# Side-chain swaps in a minibinder against an IS110 family transposase

The target is an IS110 family transposase from Alphaproteobacteria, possibly just one domain of it.

Target sequence: MIDAHSCGSRAKTDRIDAELISRFMAFRPDAGRTLPAQKLRILRALTSKRAQLVETRKRLAAQVKAQQKQGMHAPLEELDEALHSLLDSQIAELESRIEHLIAADDTLARTVQILRLIPGIGPVASTMLIAEMPELEQISGEKAAALTGLAPIAHDSGTLRGKRAIGGGRRSLCHVMFQAALVASYHNPVLKAFADRLRKAGKPHKVIETAVARKLVTIANALCR

Starting binder: MDKEELLKEIYETAKEQGYSDEEADKFVLFLEGWDSEKLEFALNFILNNPEKFRYFVKAVLDA

In silico complex, binder last:
């Protein structure tokens, strides 16, 4: 059972170098190293479950709103509140386990610190990048952006989308990166100017923010190379 | 160092590495929202990893 406080050994913050990049490369599944591959599998499991619970909580909230509009929420209120509280509790527990796993590994902790420098990239986005795109630092920025599969359509059903090597984890990564792009294009003057140019060129909002998300992945790749 | 001093050092370091005034200005603009800890990290990164820094600046300037 991992209930660690986040107060362990804090990594030094004054150096980022080739050593960090080399250690990050050791987490690739094809590297032949068992321990880094096992830690990556555990991290993916935690982030994947968290994403599933977050989506479930979102659906519950939508159902509650629909019931309230129809005046039928009162008979189910106690059950819905209990379920929502359970989901909140489990999401918080997963976040704690993820934080502990990252803090216990100096290389992971340093990589998260680097990624969190990027505008709009918080703890969730940085962790998802590590878990779902461990090859981030070794490929070109163009290829990294292409590999995320930052498609603007995330709600198609019955398509070949899931069969195009976009798994549940990378679909969650796409969603998280789209949200990061919204934050970044609002707060960062360079990324805001980029988004504004696309808007003036008549691009739809979803296309604009997907383009910002691709920029964030390119910057993340550059920081990690 | 405080934020203003760190941003000035980052600007001058980019200039020393061959970036134009306009390129250095845009890069510093990208970093203006960063706190002192992030800026100190960026400066140390630039000084210790000029080859890798080139990729970072290119990604920012192409934005």
């Amino acid at each position: 059972m991992i209930d660690a406080h986040s107060c362990g050994s804090r990594a030094k913050t004054d150096r980022i170098d080739a050593e960090l990049i080399s250690r990050f490369m050791a987490f690739r599944p094809d590297a032949g190293r068992t321990l880094p591959a096992q830690k990556l599998r555990i991290l993916r499991a935690l982030t994947s479950k968290r994403a599933q619970l977050v989506e479930t909580r979102k659906r519950l909230a939508a159902q509650v709103k629909a019931q309230q509009k129809q005046g039928m929420h009162a008979p189910l209120e106690e059950l819905d509140e209990a379920l929502h509280s359970l989901l909140d509790s489990q999401i918080a527990e997963l976040e704690s386990r993820i934080e502990h796993l990252i803090a216990a590994d100096d290389t992971l902790a340093r990589t998260v610190q680097i990624l969190r420098l990027i505008p709009g990239i918080g703890p969730v986005a940085s962790t998802m990048l590590i878990a779902e795109m461990p090859e981030l630092e070794q490929i070109s920025g163009e290829k990294a952006a292409a590999l995320t599969g930052l498609a603007p359509i995330a709600h198609d059903s019955g398509t070949l989308r899931g069969k195009r090597a976009i798994g549940g984890g990378r679909r969650s990564l796409c969603h998280v990166m789209f949200q990061a792009a919204l934050v970044a294009s609002y707060h960062n003057p360079v990324l805001k100017a980029f988004a504004d140019r696309l808007r003036k060129a008549g691009k739809p909002h979803k296309v604009i923010e997907t383009a910002v998300a691709r920029k964030l992945v390119t910057i993340a790749n550059a920081l990690c190379r | 160092m405080d934020k203003e001093e760190l941003l000035k050092e980052i600007y001058e370091t980019a200039k020393e590495q061959g970036y134009s005034d306009e390129e250095a200005d845009k890069f510093v603009l990208f970093l203006e929202g960063w706190d002192s800890e992030k800026l100190e990290f960026a400066l140390n990164f630039i000084l210790n990893n000029p080859e890798k820094f080139r990729y970072f600046v290119k990604a920012v300037l192409d934005a």

All structures and outcomes here are computed predictions, and none has been tested experimentally.

## 1. Phe30Gly/Phe45Tyr/Ala59Arg

The binder mutant Phe30Gly/Phe45Tyr/Ala59Arg is predicted to bind much more weakly than the starting design, which remains the parent sequence. No reliable bound structure emerges for it.

In the parent sequence, Phe30 on helix 2 lies against the target's Pro119, Asn188, Val190, Leu191 and Ile219, with a backbone hydrogen bond to Asn188. Phe45 on helix 3 grazes target Leu223, and Ala59 on helix 4 meets target Thr218 and Ile219. Removing the ring at 30 and putting a long, charged residue at 59 could both be costly, but their effects cannot be separated here.

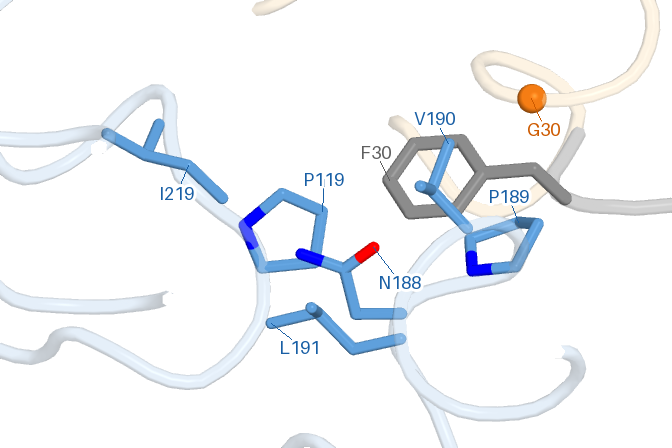
Phe30Gly near target Pro119, Asn188, Val190, Leu191 and Ile219, with the old side chain in gray, the new in orange and target residues in blue. Only one of the repeated predictions is pictured each time, with dashes for its possible hydrogen bonds; the discussion ignores those that don't recur across predictions.

## 2. Tyr55Arg

Tyr55Arg is predicted to bind more tightly and becomes the parent sequence. On helix 4, arginine keeps the tyrosine's packing against target Ala222 and Arg225 and adds a hydrogen bond to the Arg225 backbone. That bond may outweigh having two positive charges close together. Elsewhere, binder Ala59 gains a backbone hydrogen bond to target Lys215 and Val60 reaches target Ile219, while Ala63 loses its packing on Lys215.

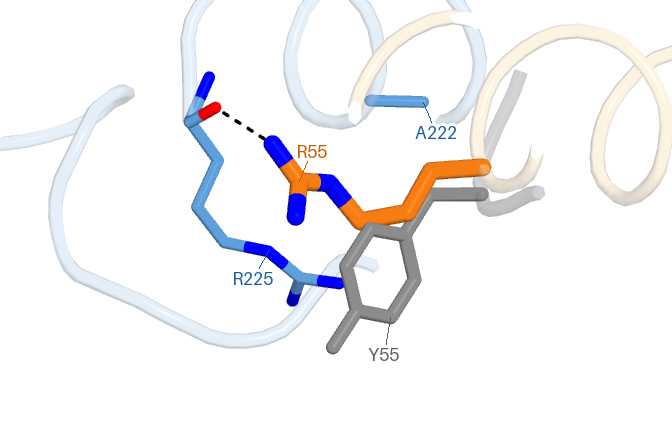
Tyr55Arg beside target Ala222 and Arg225.

## 3. Ala63Val

Ala63Val gives a better predicted binder, so it is carried forward. The binder's last residue, as alanine, packs only against target Phe194. Valine also reaches Val190, Leu191 and Lys215 and makes a backbone hydrogen bond to Arg197. The branched side chain probably covers this largely hydrophobic patch better, enough to offset losing the contacts that Ala59 and Val60 had just gained.

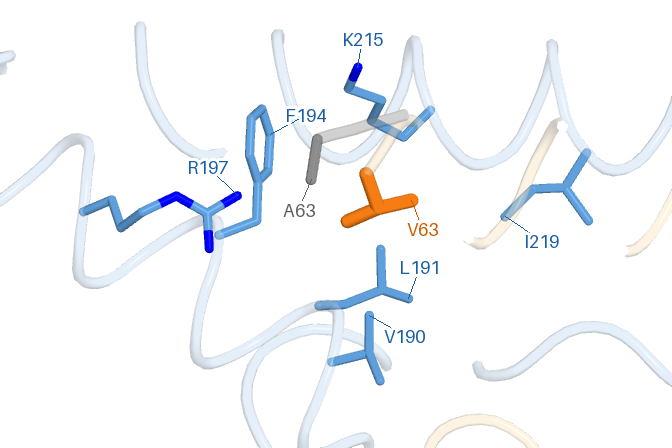
Ala63Val among target Val190, Leu191, Phe194, Arg197 and Lys215.

## 4. Lys52Arg

With Lys52Arg, predicted binding is about the same, and the parent sequence stays. Lysine on helix 4 only brushes target Leu223, Cys224 and Arg225, whereas arginine rests on Leu223 and hydrogen-bonds to its backbone. The closer contact brings no clear benefit, perhaps because such a bond must compete with water.

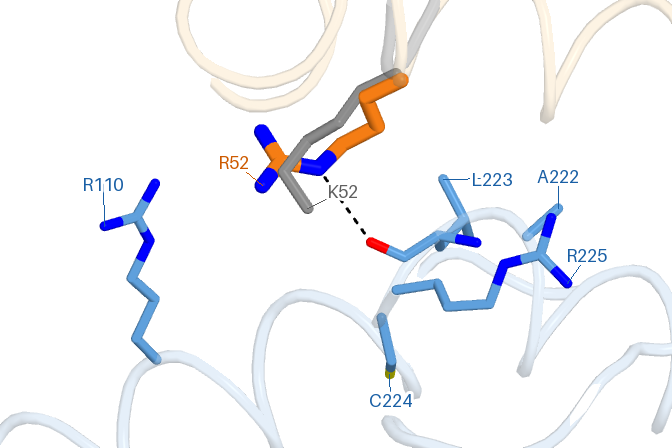
Lys52Arg near target Leu223, Cys224 and Arg225.

## 5. Phe30Tyr

Phe30Tyr is a poorer predicted binder and is dropped. Tyrosine keeps most of the phenylalanine's contacts, including the backbone hydrogen bond, but loses target Leu191. Binder Phe41 picks up target Arg110 without making up the difference. The likely reading is that this mostly nonpolar site accommodates the added hydroxyl poorly.

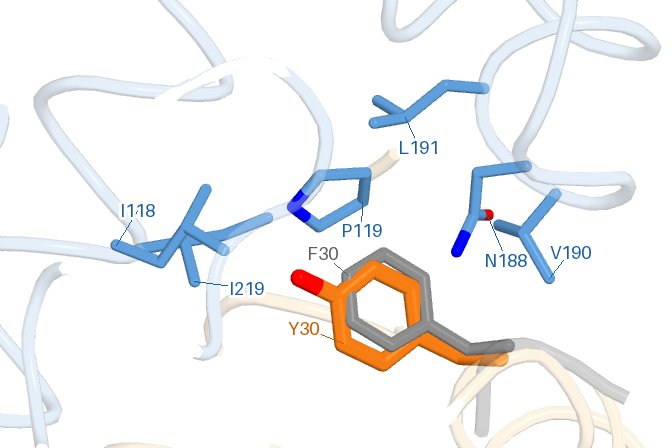
Phe30Tyr with target Pro119, Asn188, Val190, Leu191 and Ile219.

## 6. Phe56Arg

Predicted binding is far weaker for Phe56Arg, so the parent sequence is unchanged. Phe56 on helix 4 sits against the target's Ile219 and Leu223, and the mutant cannot be placed on the target with confidence. Presumably a charged group is too costly on this hydrophobic surface, even though arginine is favored just one position earlier.

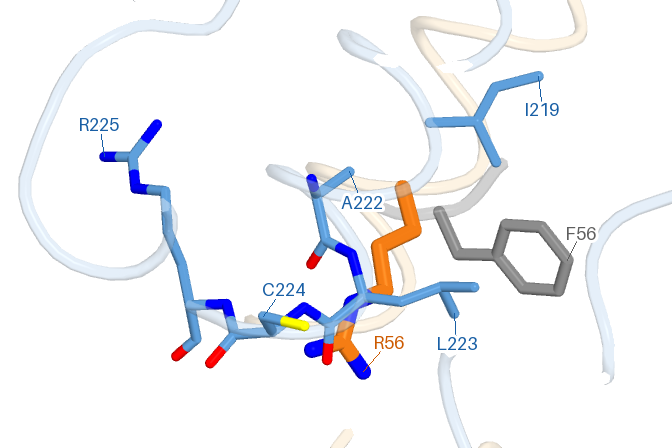
Phe56Arg near target Ile219 and Leu223, with the mutant laid onto the parent sequence's pose.

## 7. Glu32Ser/Glu40Ala/Lys52Arg

Glu32Ser/Glu40Ala/Lys52Arg leaves predicted binding essentially unchanged and is not kept. Position 32 on helix 2 only skims target Pro189 with either side chain, and position 40 on helix 3 makes no lasting target contact. Arg52 repeats its packing and hydrogen bond with target Leu223. Since Lys52Arg alone is also neutral, the two glutamates seem to matter little.

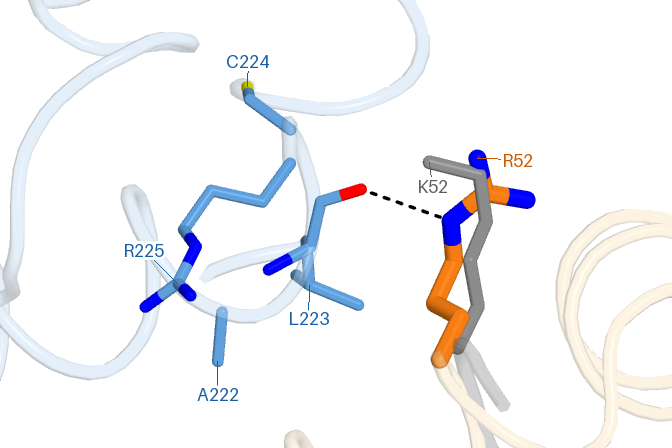
Lys52Arg, one swap in this mutant, beside target Ala222, Leu223, Cys224 and Arg225.

## 8. Ala59Leu

The Ala59Leu mutant is predicted to bind much more weakly and is set aside. Leucine touches target Thr218 as well as the Ile219 that alanine meets in the parent sequence. However, binder Arg55 loses its packing on target Ala222, and binder Trp34 loses a hydrogen bond to the backbone of target Leu117.

These losses suggest that a larger side chain pushes the binder out of position. That would also fit the earlier mutant containing Ala59Arg.

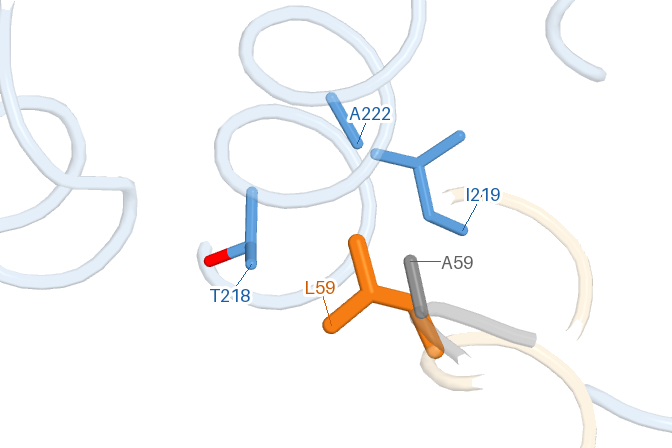
Ala59Leu against target Thr218, Ile219 and Ala222.

## 9. Lys38Arg

Lys38Arg makes no real difference to predicted binding, and the lysine stays. From helix 3, Lys38 lies against target Leu117 and hydrogen-bonds to the backbone of Arg116. Arginine gives up both contacts and sits near the like charge of Arg116, while binder Trp34 gains packing on target Pro119. That gain may compensate, or the lysine's contacts may simply be worth little.

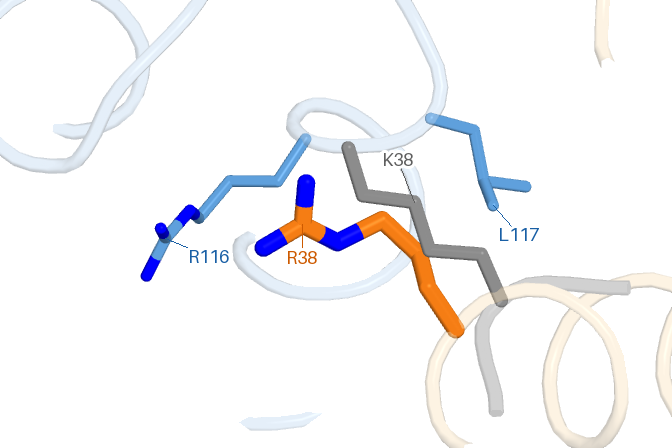
Lys38Arg next to target Arg116 and Leu117.

## 10. Ala42Leu/Phe45Leu/Lys52Arg

Ala42Leu/Phe45Leu/Lys52Arg is predicted to bind more tightly and becomes the new parent sequence. On helix 3, Leu42 lightly touches target Leu117 and Leu223, where alanine had no stable contact. Leu45 packs against target Ile114, as phenylalanine did. Arg52 again engages target Leu223, now close to the positive charge of Arg110, and binder Trp34 loses its hydrogen bond to target Leu117.

Lys52Arg is neutral alone, which points toward the leucines or the combination, but neither leucine is tested separately. A better hydrophobic fit for helix 3 is plausible, though the modest contact changes do not establish it.

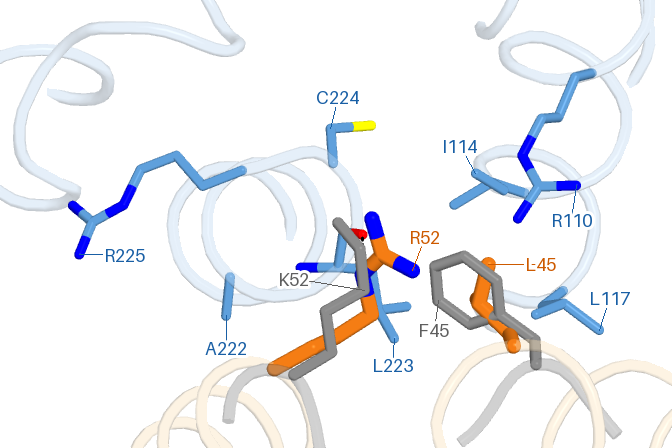
Lys52Arg and Phe45Leu with target Arg110, Ile114, Leu117 and Leu223.

## 11. Phe30Gln

Phe30Gln makes a far poorer predicted binder and is discarded. Of the phenylalanine's target partners, glutamine retains only Val190, and the backbone hydrogen bond to Asn188 disappears. Binder Lys26 and Leu29 also come away from target Val190, and Leu29 from Pro189, although Trp34 gains target Pro119. Taken with the tyrosine result, this suggests that a nonpolar ring at 30 holds this stretch of helix 2 against the target.

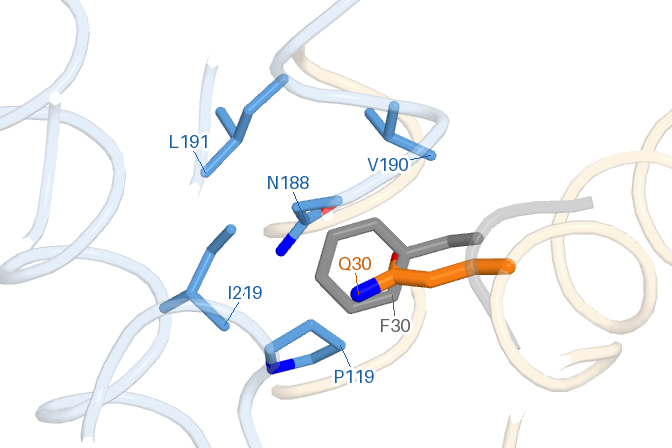
Phe30Gln facing target Pro119, Asn188, Val190, Leu191 and Ile219.

## 12. Phe56Met

Phe56Met is predicted to bind about as well as the parent sequence, which keeps its phenylalanine. Methionine stays on target Leu223 but loses Ile219. Given the large predicted penalty for arginine here, the position appears to need hydrophobic character more than an aromatic ring.

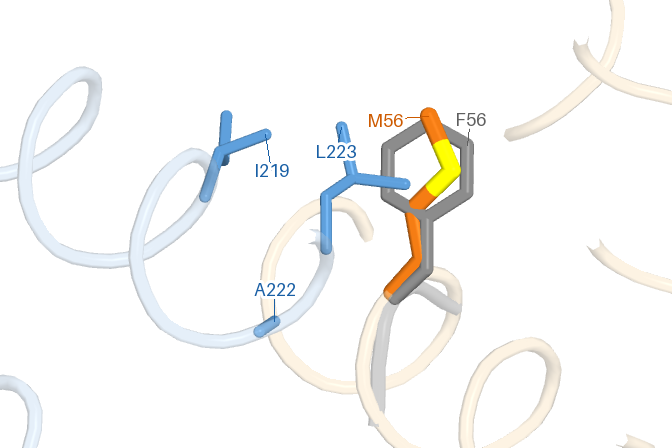
Phe56Met beside target Ile219, Ala222 and Leu223.

## 13. Leu29Val/Arg52Tyr/Asp62Leu

For Leu29Val/Arg52Tyr/Asp62Leu, predicted binding is much weaker, and none of the swaps is kept. Val29 on helix 2 still meets target Pro189 and Val190, and Leu62 on helix 4 preserves the backbone hydrogen bond to target Lys215. Tyr52 packs against target Ile114 and Leu223 but lacks the arginine's hydrogen bond, and binder Leu45 loses Ile114.

Tyrosine may crowd out Leu45, and removing Asp62 takes away a negative charge near a target lysine. The contacts do not settle which swap is responsible.

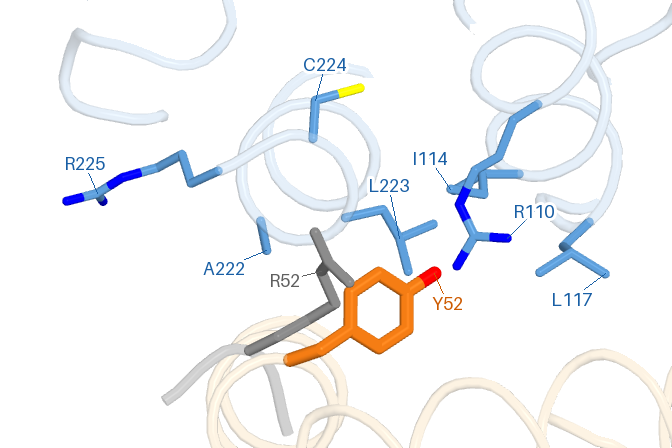
Arg52Tyr near target Arg110, Ile114 and Leu223.

## 14. Val63Ile

Val63Ile is neither a better nor a poorer predicted binder, so valine stays. Isoleucine meets the same target residues, Val190, Leu191, Phe194 and Lys215, and keeps the backbone hydrogen bond to Arg197. Valine seems already large enough for this patch.

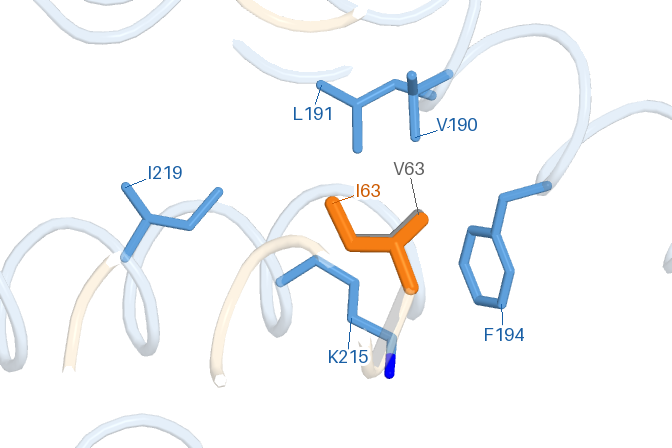
Val63Ile among target Val190, Leu191, Phe194 and Lys215.

## 15. Lys26Phe

Predicted binding holds level with Lys26Phe, and the swap is not adopted. Both side chains reach from helix 2 to target Val190 alone. The lysine's carbon chain probably supplies as much useful packing there as the ring does.

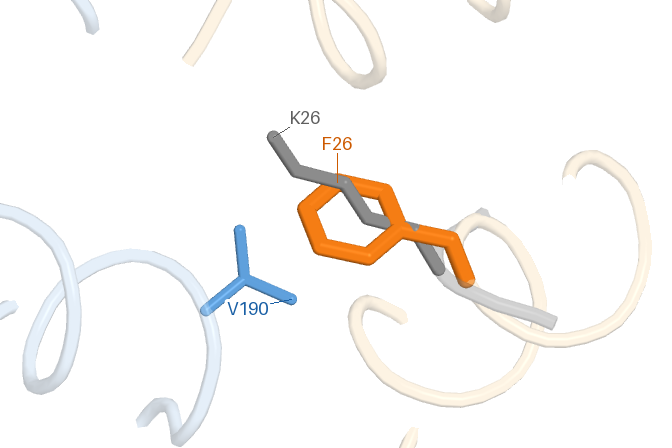
Lys26Phe beside target Val190.

## The final design and what this target wants

The best design is mutant 10, which carries Ala42Leu/Phe45Leu/Lys52Arg/Tyr55Arg/Ala63Val relative to the start. It is predicted to bind much more tightly than the starting design, with a confidently modelled interface.

Final binder: MDKEELLKEIYETAKEQGYSDEEADKFVLFLEGWDSEKLEFLLNLILNNPERFRRFVKAVLDV

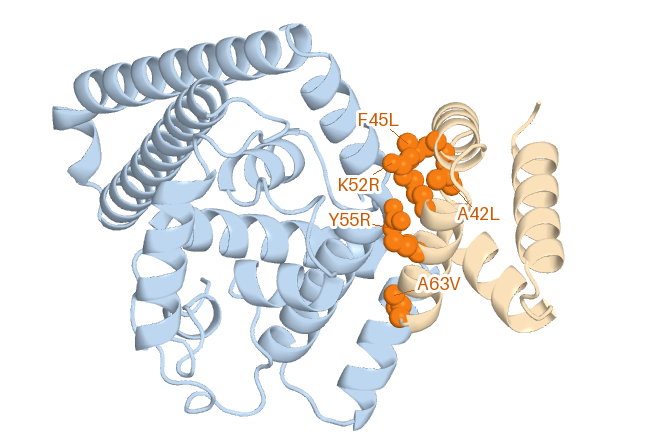
The whole final complex, with the target in pale blue, the binder in pale orange and side chains that differ from the start as orange spheres.

The predictions favor hydrophobic side chains sized to each site. Binder position 30 wants phenylalanine against the target's Pro119, Val190, Leu191 and Ile219. Position 56 takes phenylalanine or methionine on target Leu223, position 59 favors a small alanine by target Ile219, and position 63 favors valine or isoleucine by target Phe194. Binder Trp34 and Phe41 cover target Leu117 but are never varied.

Arginine is favored at binder position 55, where it hydrogen-bonds to the backbone of target Ala222 and Arg225 in the final model. Leu42, Leu45 and Arg52 are supported as a set, while the swaps tried at 26, 32, 38 and 40 change little. The predictions argue against polar groups at 30, a positive charge at 56 and extra bulk at 59.